Side-chain choices for a minibinder against a Pseudomonadota transcriptional repressor

The target is a transcriptional repressor from Pseudomonadota, and the sequence used here may cover just one domain of it.

Target sequence: MMSKSLTKNQTLVLDTLMASPKPQTAYSLLDQLKEHGLKAPPQIYRALEKLLELGLIHKLESINSFVACQHHDCAHQIAGFAICDGCDRVAEIIDDRLELQIYAVAKTAGLVPKKSTMEIHGLCSSCEGSKA

The site is a mostly helical surface with adjoining loops, where tyrosines and prolines lie among polar and charged side chains. The binder is an 85-residue miniprotein.

Starting binder sequence: DNHPSPDLLDLIKFIGASIKLIAELIKNGAPKEEILAELQDSIDFYKEQYDITKAQGNSKDIQIMLALMEIIIDAFEKLYKKVAN

Modelled complex:
């Protein structure tokens, strides 16, 4: 069994994201982890950069936030996310038919996709029902 | 390459956090070497973020972000010299 070779700072950031029900901004991570000695912005960004490189987290561009990856073993070119605007909960979307269609559309535009992202904003059942 | 980088609001918050960290080190009597190391690390970070941000385009937000980074880099370089002296 191979263990991941993460630094202490990288482990702290990943564990915080894995424990969080909501996406976290880089600043929110800095604020939460200052008690663990992570007070400098460069430390947070270096950890995030490495975790992104390893595919252990994703960046949600529309809200400038990060989530832990829930499907590490999938070799998909498309990273899809459903984001609730009411509670900020996020679900990863993996759909082989959608992936094929996006690939086909990209090719008609003259591109071979290397990476695709999709972010869908809406309301989950709980937030839809509350209407507050 | 997916390099994490701040948007304008995050950049402002991070500049504030950087200043607070350095101020706390000085107020708490941290060793000179520690203060200089944190200043250098912050300077290097903002210089790196400057290059990444400059490559993203010429929007108004990007122009403001580049200006803020120039300001904090210059301020921290001057403070570095004062602490080292």
């Amino acid at each position: 069994m191979m263990s991941k070779s993460l630094t202490k700072n990288q482990t702290l950031v990943l564990d915080t994201l894995m424990a969080s029900p909501k996406p976290q901004t880089a600043y929110s991570l800095l604020d939460q982890l200052k008690e663990h000695g992570l007070k400098a912005p460069p430390q947070i960004y270096r950890a995030l950069e490495k975790l992104l490189e390893l595919g252990l987290i994703h960046k949600l561009e529309s809200i400038n936030s990060f989530v832990a990856c829930q499907h590490h073993d999938c070799a998909h070119q498309i990273a899809g996310f459903a984001i609730c605007d009411g509670c900020d909960r996020v679900a990863e979307i993996i759909d082989d038919r959608l992936e094929l269609q996006i690939y086909a559309v990209a090719k008609t535009a003259g591109l071979v996709p290397k990476k695709s992202t999709m972010e869908i904003h809406g309301l989950c059942s709980s937030c839809e029902g509350s209407k507050a | 390459d997916n390099h994490p980088s701040p948007d304008l609001l995050d950049l402002i918050k991070f500049i504030g956090a950087s200043i607070k960290l350095i101020a706390e080190l000085i107020k708490n009597g941290a060793p000179k070497e520690e203060i200089l190391a944190e200043l250098q690390d912050s300077i290097d970070f903002y210089k790196e973020q400057y290059d990444i941000t400059k490559a993203q385009g010429n929007s108004k937000d990007i122009q403001i972000m580049l200006a803020l980074m120039e300001i904090i880099i210059d301020a921290f370089e001057k403070l570095y010299k004062k602490v080292a002296n």

At the start, F14 in binder helix 1 and F45 in helix 2 together cover target A26, Y27, L30, P41, P42 and Y45. Around them, binder K13 rests on target Y27, binder L21 on target K39 and A40, and binder P4 on a patch that includes target Y45 and E49. Hydrogen bonds join binder H3 to target E49 and binder D10 to target N64. Binder D41 forms a salt bridge with target R46, and binder E48 lies near target E49.

All structures and binding effects described here are computed, not measured. Each trial makes a substitution in the binder, starting from the best design so far, and is judged against that design.

Trial 1. A17F leaves the binder's predicted hold on the target looser than in the starting design. The alanine, in helix 1, only grazes target Y27, L30 and P41, and the phenylalanine variant has no reliably modelled position on the target. The space beside those residues may be too shallow for an aromatic ring. A17 stays.

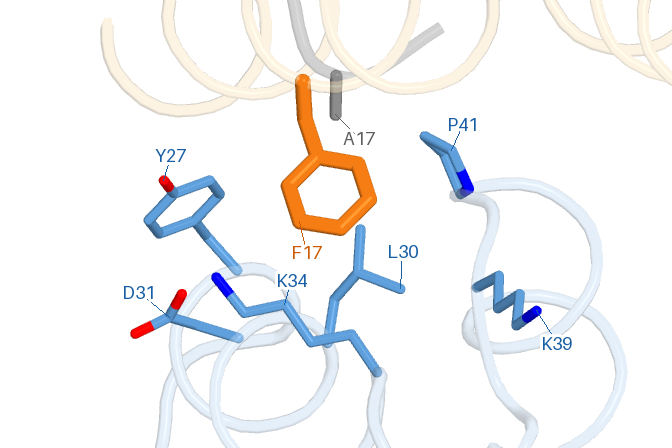
A17F beside target Y27, L30 and P41, with the old side chain in gray, the new one in orange and target residues in blue. Dashes in these pictures mark polar contacts in a single prediction; only those that persist from model to model count as bonds in the text.

Trial 2. Owing to F45H, the modelled complex weakens. Binder F45, in helix 2, lies against target P42 and Y45, whereas the histidine variant cannot be placed with confidence. Histidine keeps a flat ring but is smaller and more polar, which probably suits a proline and tyrosine surface less well. The substitution is dropped.

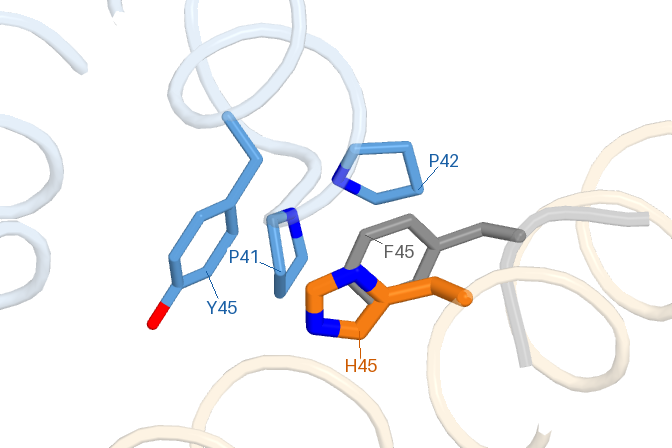
F45H with target P41, P42 and Y45.

Trial 3. The K13G variant is expected to bind far less tightly than the best design so far. In helix 1, K13 rests on target Y27, as the long hydrocarbon stem of a lysine can do on an aromatic ring. Glycine removes that stem and also favors helix less. Either could matter, and the variant gives no dependable structure to help separate them. K13 is kept.

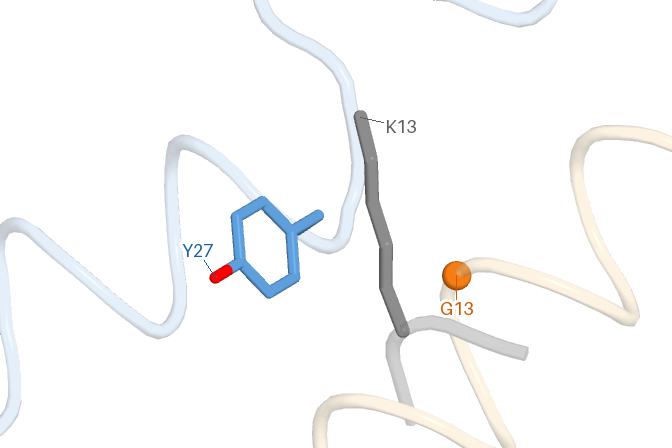
K13G next to target Y27.

Trial 4. F45L leaves the computed hold on the target looser. Leucine preserves the nonpolar character of this helix 2 position, but how the variant would sit on the target is uncertain. The result suggests that hydrophobicity alone is not enough, and that target P42 and Y45 are better matched by the broad, flat face of phenylalanine, which remains.

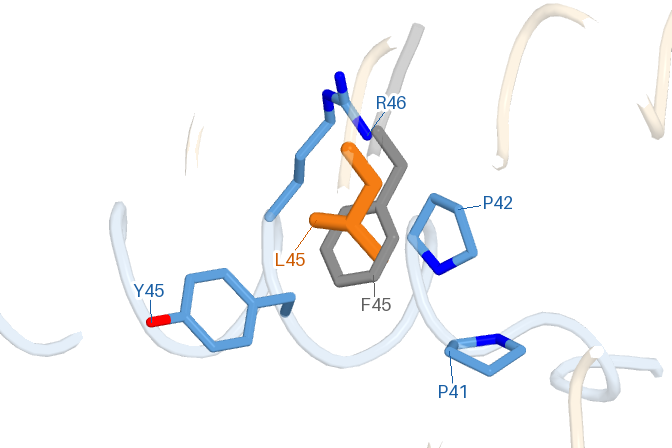
F45L among target P41, P42, Y45 and R46.

Trial 5. With D7V, the complex is predicted to weaken. D7, early in helix 1, makes only marginal contact with target N64, and no trustworthy arrangement emerges for valine, so the contacts explain little. One possibility is that valine, which branches close to the backbone, fits poorly in this turn of helix. It is not carried forward.

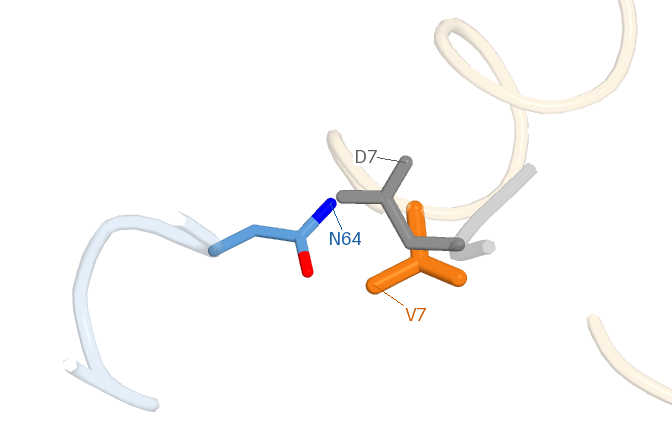
D7V near target N64, with the variant laid onto the earlier design's pose.

Trial 6. The D10N variant should, by prediction, bind far less tightly than the best design so far. D10, in helix 1, hydrogen-bonds to target N64; with asparagine, the binder's placement becomes unreliable. The two side chains are nearly the same size, so the loss probably comes from removing the charge or from exchanging a hydrogen-bond acceptor for a donor. D10 stays.

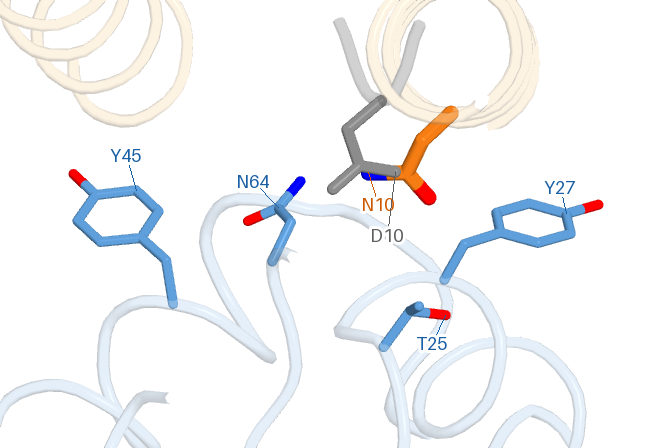
D10N with target T25, Y27, Y45 and N64.

Trial 7. S5L loosens the binder's modelled hold. The serine, in the loop before helix 1, brushes target Y45, K59 and N64, and leucine keeps only the faint contacts with K59 and N64. Elsewhere, binder E24 gains a salt bridge to target K39. These changes do not clearly explain the decline, though a leucine with little to bury itself against may be a liability. Serine is retained.

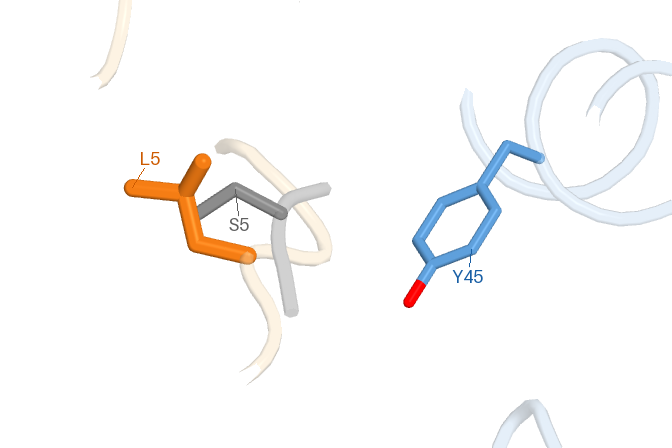
S5L beside target Y45.

Trial 8. Owing to F45Y, the computed complex weakens sharply. Tyrosine adds only a hydroxyl to the helix 2 ring that meets target P42 and Y45, yet no convincing bound arrangement results. The tip of the ring may lie where there is neither room nor a hydrogen-bond partner for that group. Binder F45 is kept.

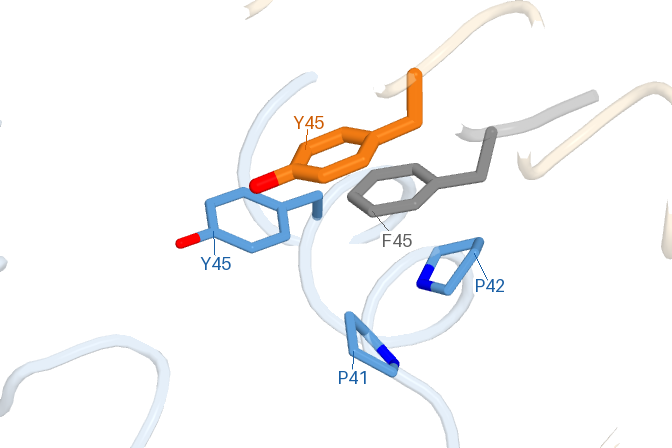
F45Y alongside target P41, P42 and Y45.

Trial 9. The P6F variant is expected to bind about as well as the best design so far. At the start of helix 1, proline and phenylalanine both lie against target Y45. The larger ring finds no additional partner, which may be why its extra surface brings no benefit. P6 stays.

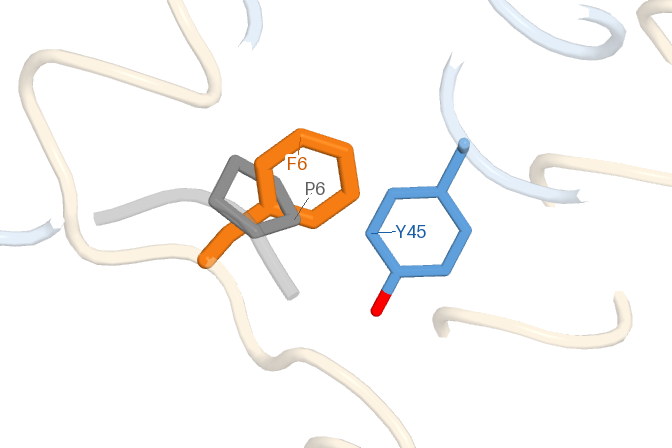
P6F next to target Y45.

Trial 10. D41W leaves the predicted hold far looser. D41, in helix 2, sits against target P42 and forms a salt bridge with target R46. The tryptophan variant cannot be positioned reliably. It gives up the charge pairing and adds a great deal of bulk, and either or both could account for the result. The aspartate remains.

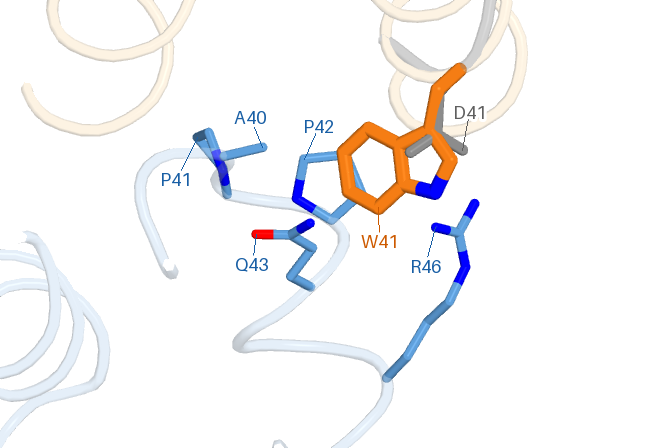
D41W near target P41, P42 and R46, with the variant laid onto the earlier design's pose.

Trial 11. Owing to F14L, the modelled complex strengthens. In helix 1, F14 contacts target A26, Y27, L30, P41 and Y45, while leucine keeps Y27, P41 and Y45. Nearby, binder P6 gains contact with target I63, and binder D10 trades its hydrogen bond to target N64 for bonds to target T25 and the backbone of Y27. A plausible reading is that the smaller nonpolar side chain lets the helix settle more comfortably. F14L is carried forward in the new best design so far.

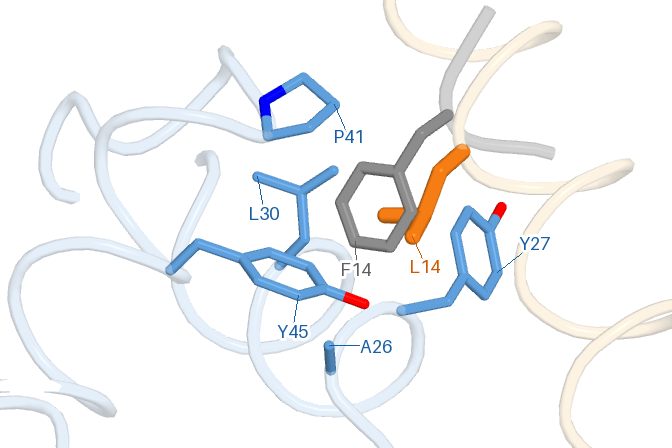
F14L among target A26, Y27, L30, P41 and Y45.

Trial 12. The E48K variant is predicted to bind more tightly than the best design so far. E48, in helix 2, holds a negative charge close to target E49, and lysine turns that likely repulsion into a salt bridge. Relative to the F14L design, binder H3 gains a hydrogen bond to target E49, and binder P4 gains contact with target Y45 and E49. Binder P6 leaves target I63, and binder D7 and D10 lose hydrogen bonds to target N64 and T25, respectively. Amid these shifts, the charge reversal is the simplest explanation. E48K is kept alongside F14L.

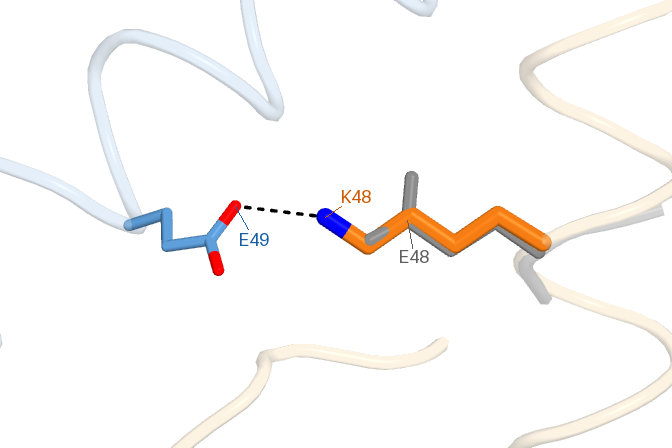
E48K beside target E49.

Trial 13. S18W leaves the computed hold far looser than in the best design so far. The serine, in helix 1, just reaches target P41, and the tryptophan variant has no well-defined place on the target. A light contact need not mean spare room: the large indole probably crowds the target or the binder's own helices. S18 stays.

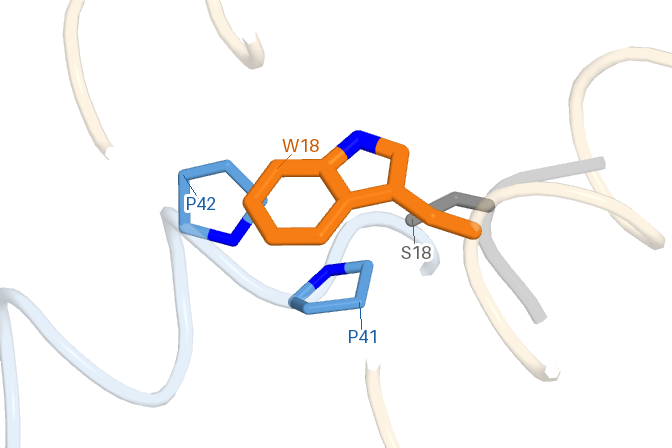
S18W with target P41 and P42.

Trial 14. With K13G, now made in the design carrying F14L and E48K, the predicted complex weakens. Lysine lies against target Y27, whereas glycine hardly contacts it, and the hydrogen bond from binder H3 to target E49 also disappears. The penalty is smaller than in trial 3, but its recurrence supports a role for this side chain in covering Y27, steadying helix 1, or both. K13 is retained.

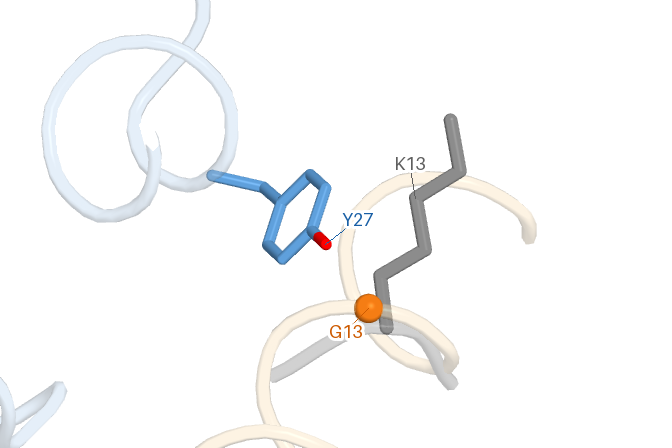
K13G alongside target Y27.

Trial 15. The D10R variant is expected to bind far less tightly than the best design so far. In that design, D10 on helix 1 sits in light contact with target T25, A26, Y27, Y45 and N64. The arginine variant yields no credible complex. Arginine is both longer and oppositely charged, and taken with D10N, the result suggests a preference for a short, acidic side chain. D10 remains.

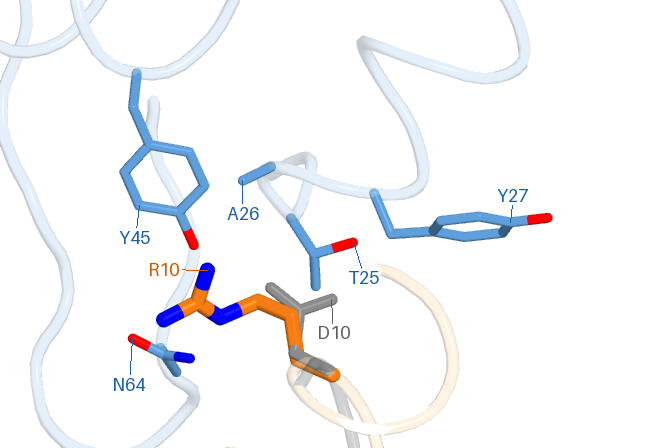
D10R near target T25, A26, Y27, Y45 and N64, with the variant laid onto the earlier design's pose.

Trial 16. F45K leaves the modelled hold much looser. The helix 2 phenylalanine now covers target P41, P42 and Y45, while the lysine variant's contacts cannot be assigned with confidence. Lysine removes the ring and would probably bring a charge onto a largely nonpolar patch. As with histidine, leucine and tyrosine at this position, the substitution is dropped.

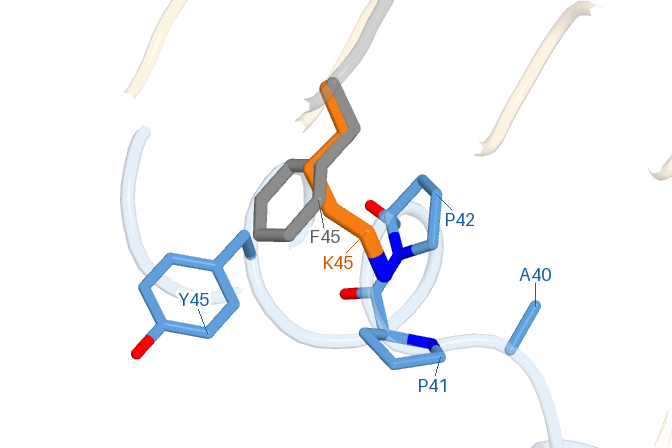
F45K near target A40, P41, P42 and Y45, with the variant laid onto the earlier design's pose.

Trial 17. Owing to D7A, the complex is predicted to strengthen. Aspartate and alanine both rest against target N64, so the contact changes lie elsewhere. Binder D10 regains hydrogen bonds to target T25 and N64, and binder P6 returns to target I63. Binder H3 loses its bond to target E49, and binder P4 leaves target Y45 and E49. Small and helix-friendly, alanine may seat the start of helix 1 in a way that branched valine does not, although valine was tried in a different background. D7A is carried forward.

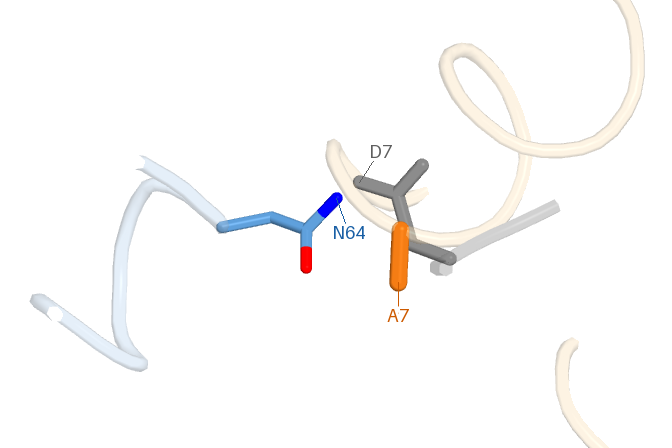
D7A next to target N64.

Trial 18. The P6I variant should, by computation, bind about as well as the best design so far. Isoleucine keeps the proline's contact with target I63 at the start of helix 1. Binder D10 loses its hydrogen bond to target N64, while binder K20 no longer lies close to the like-charged target K34. These effects may offset each other, or both may be minor. P6 stays.

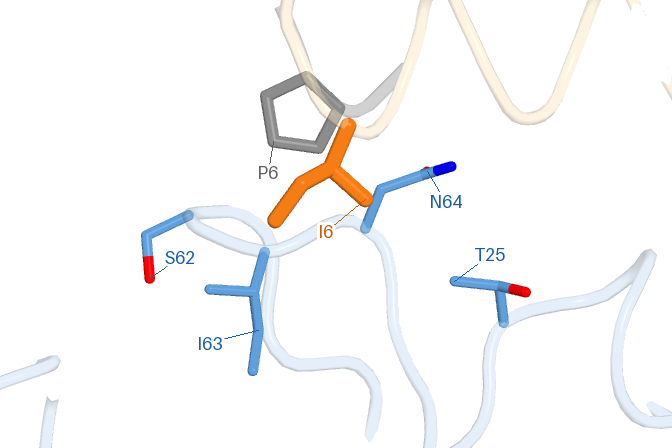
P6I with target T25, S62, I63 and N64.

Trial 19. E24D leaves the predicted hold about as it was. E24, in helix 1, only skims target K39, and the shorter aspartate makes no consistent contact with the target. The close approach of binder K20 to target K34 also goes away. Position 24 appears peripheral enough for the shortening to matter little, and E24 is kept.

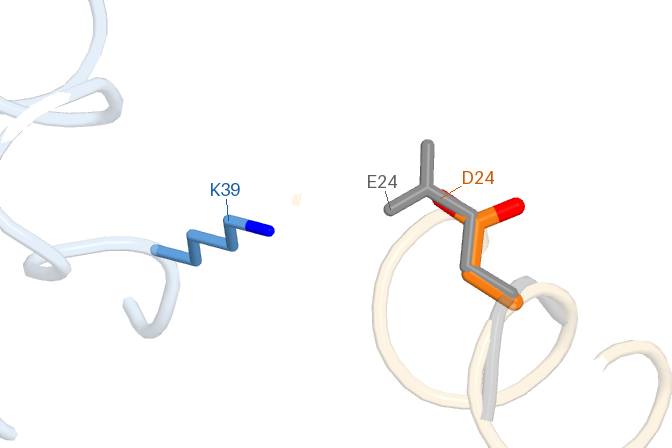
E24D beside target K39.

The best design overall comes from trial 17 and carries D7A, F14L and E48K. It is predicted to bind far better than the starting design, and its interface is modelled with confidence.

Final binder sequence: DNHPSPALLDLIKLIGASIKLIAELIKNGAPKEEILAELQDSIDFYKKQYDITKAQGNSKDIQIMLALMEIIIDAFEKLYKKVAN

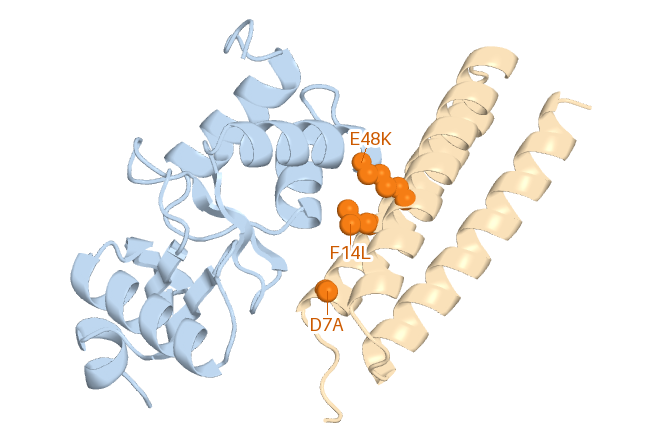
The whole final complex, with the target in pale blue, the binder in pale orange and the side chains at D7A, F14L and E48K as orange spheres.

The predictions favor a binder that covers the target's tyrosine and proline patch with closely fitted nonpolar side chains. At binder position 45, over target P41, P42 and Y45, they prefer phenylalanine to every alternative tried, with tyrosine and lysine faring worst. At position 14, facing target A26, Y27, P41 and Y45, they prefer leucine to phenylalanine. Binder K13 adds cover on target Y27. Binder L21 meets target K39 and A40, and binder Q49 meets target Y45, though neither was varied.

Around that patch, the predictions favor matched polar groups: aspartate at binder position 10 for target T25, N64 and the Y27 backbone, aspartate at 41 for target R46, and lysine at 48 for target E49. Small side chains suit binder positions 7, 17 and 18, here alanine, alanine and serine. Position 6 tolerates phenylalanine or isoleucine, and position 24 tolerates aspartate, without predicted gain. Binder K20 remains near the like-charged target K34, but the variants in which they move apart fare no better.

The choices to avoid in the binder, as far as the predictions go, are large aromatics at 17, 18 and 41, glycine at 13, valine at 7, leucine at 5, asparagine or arginine at 10, and a negative charge at 48 facing target E49.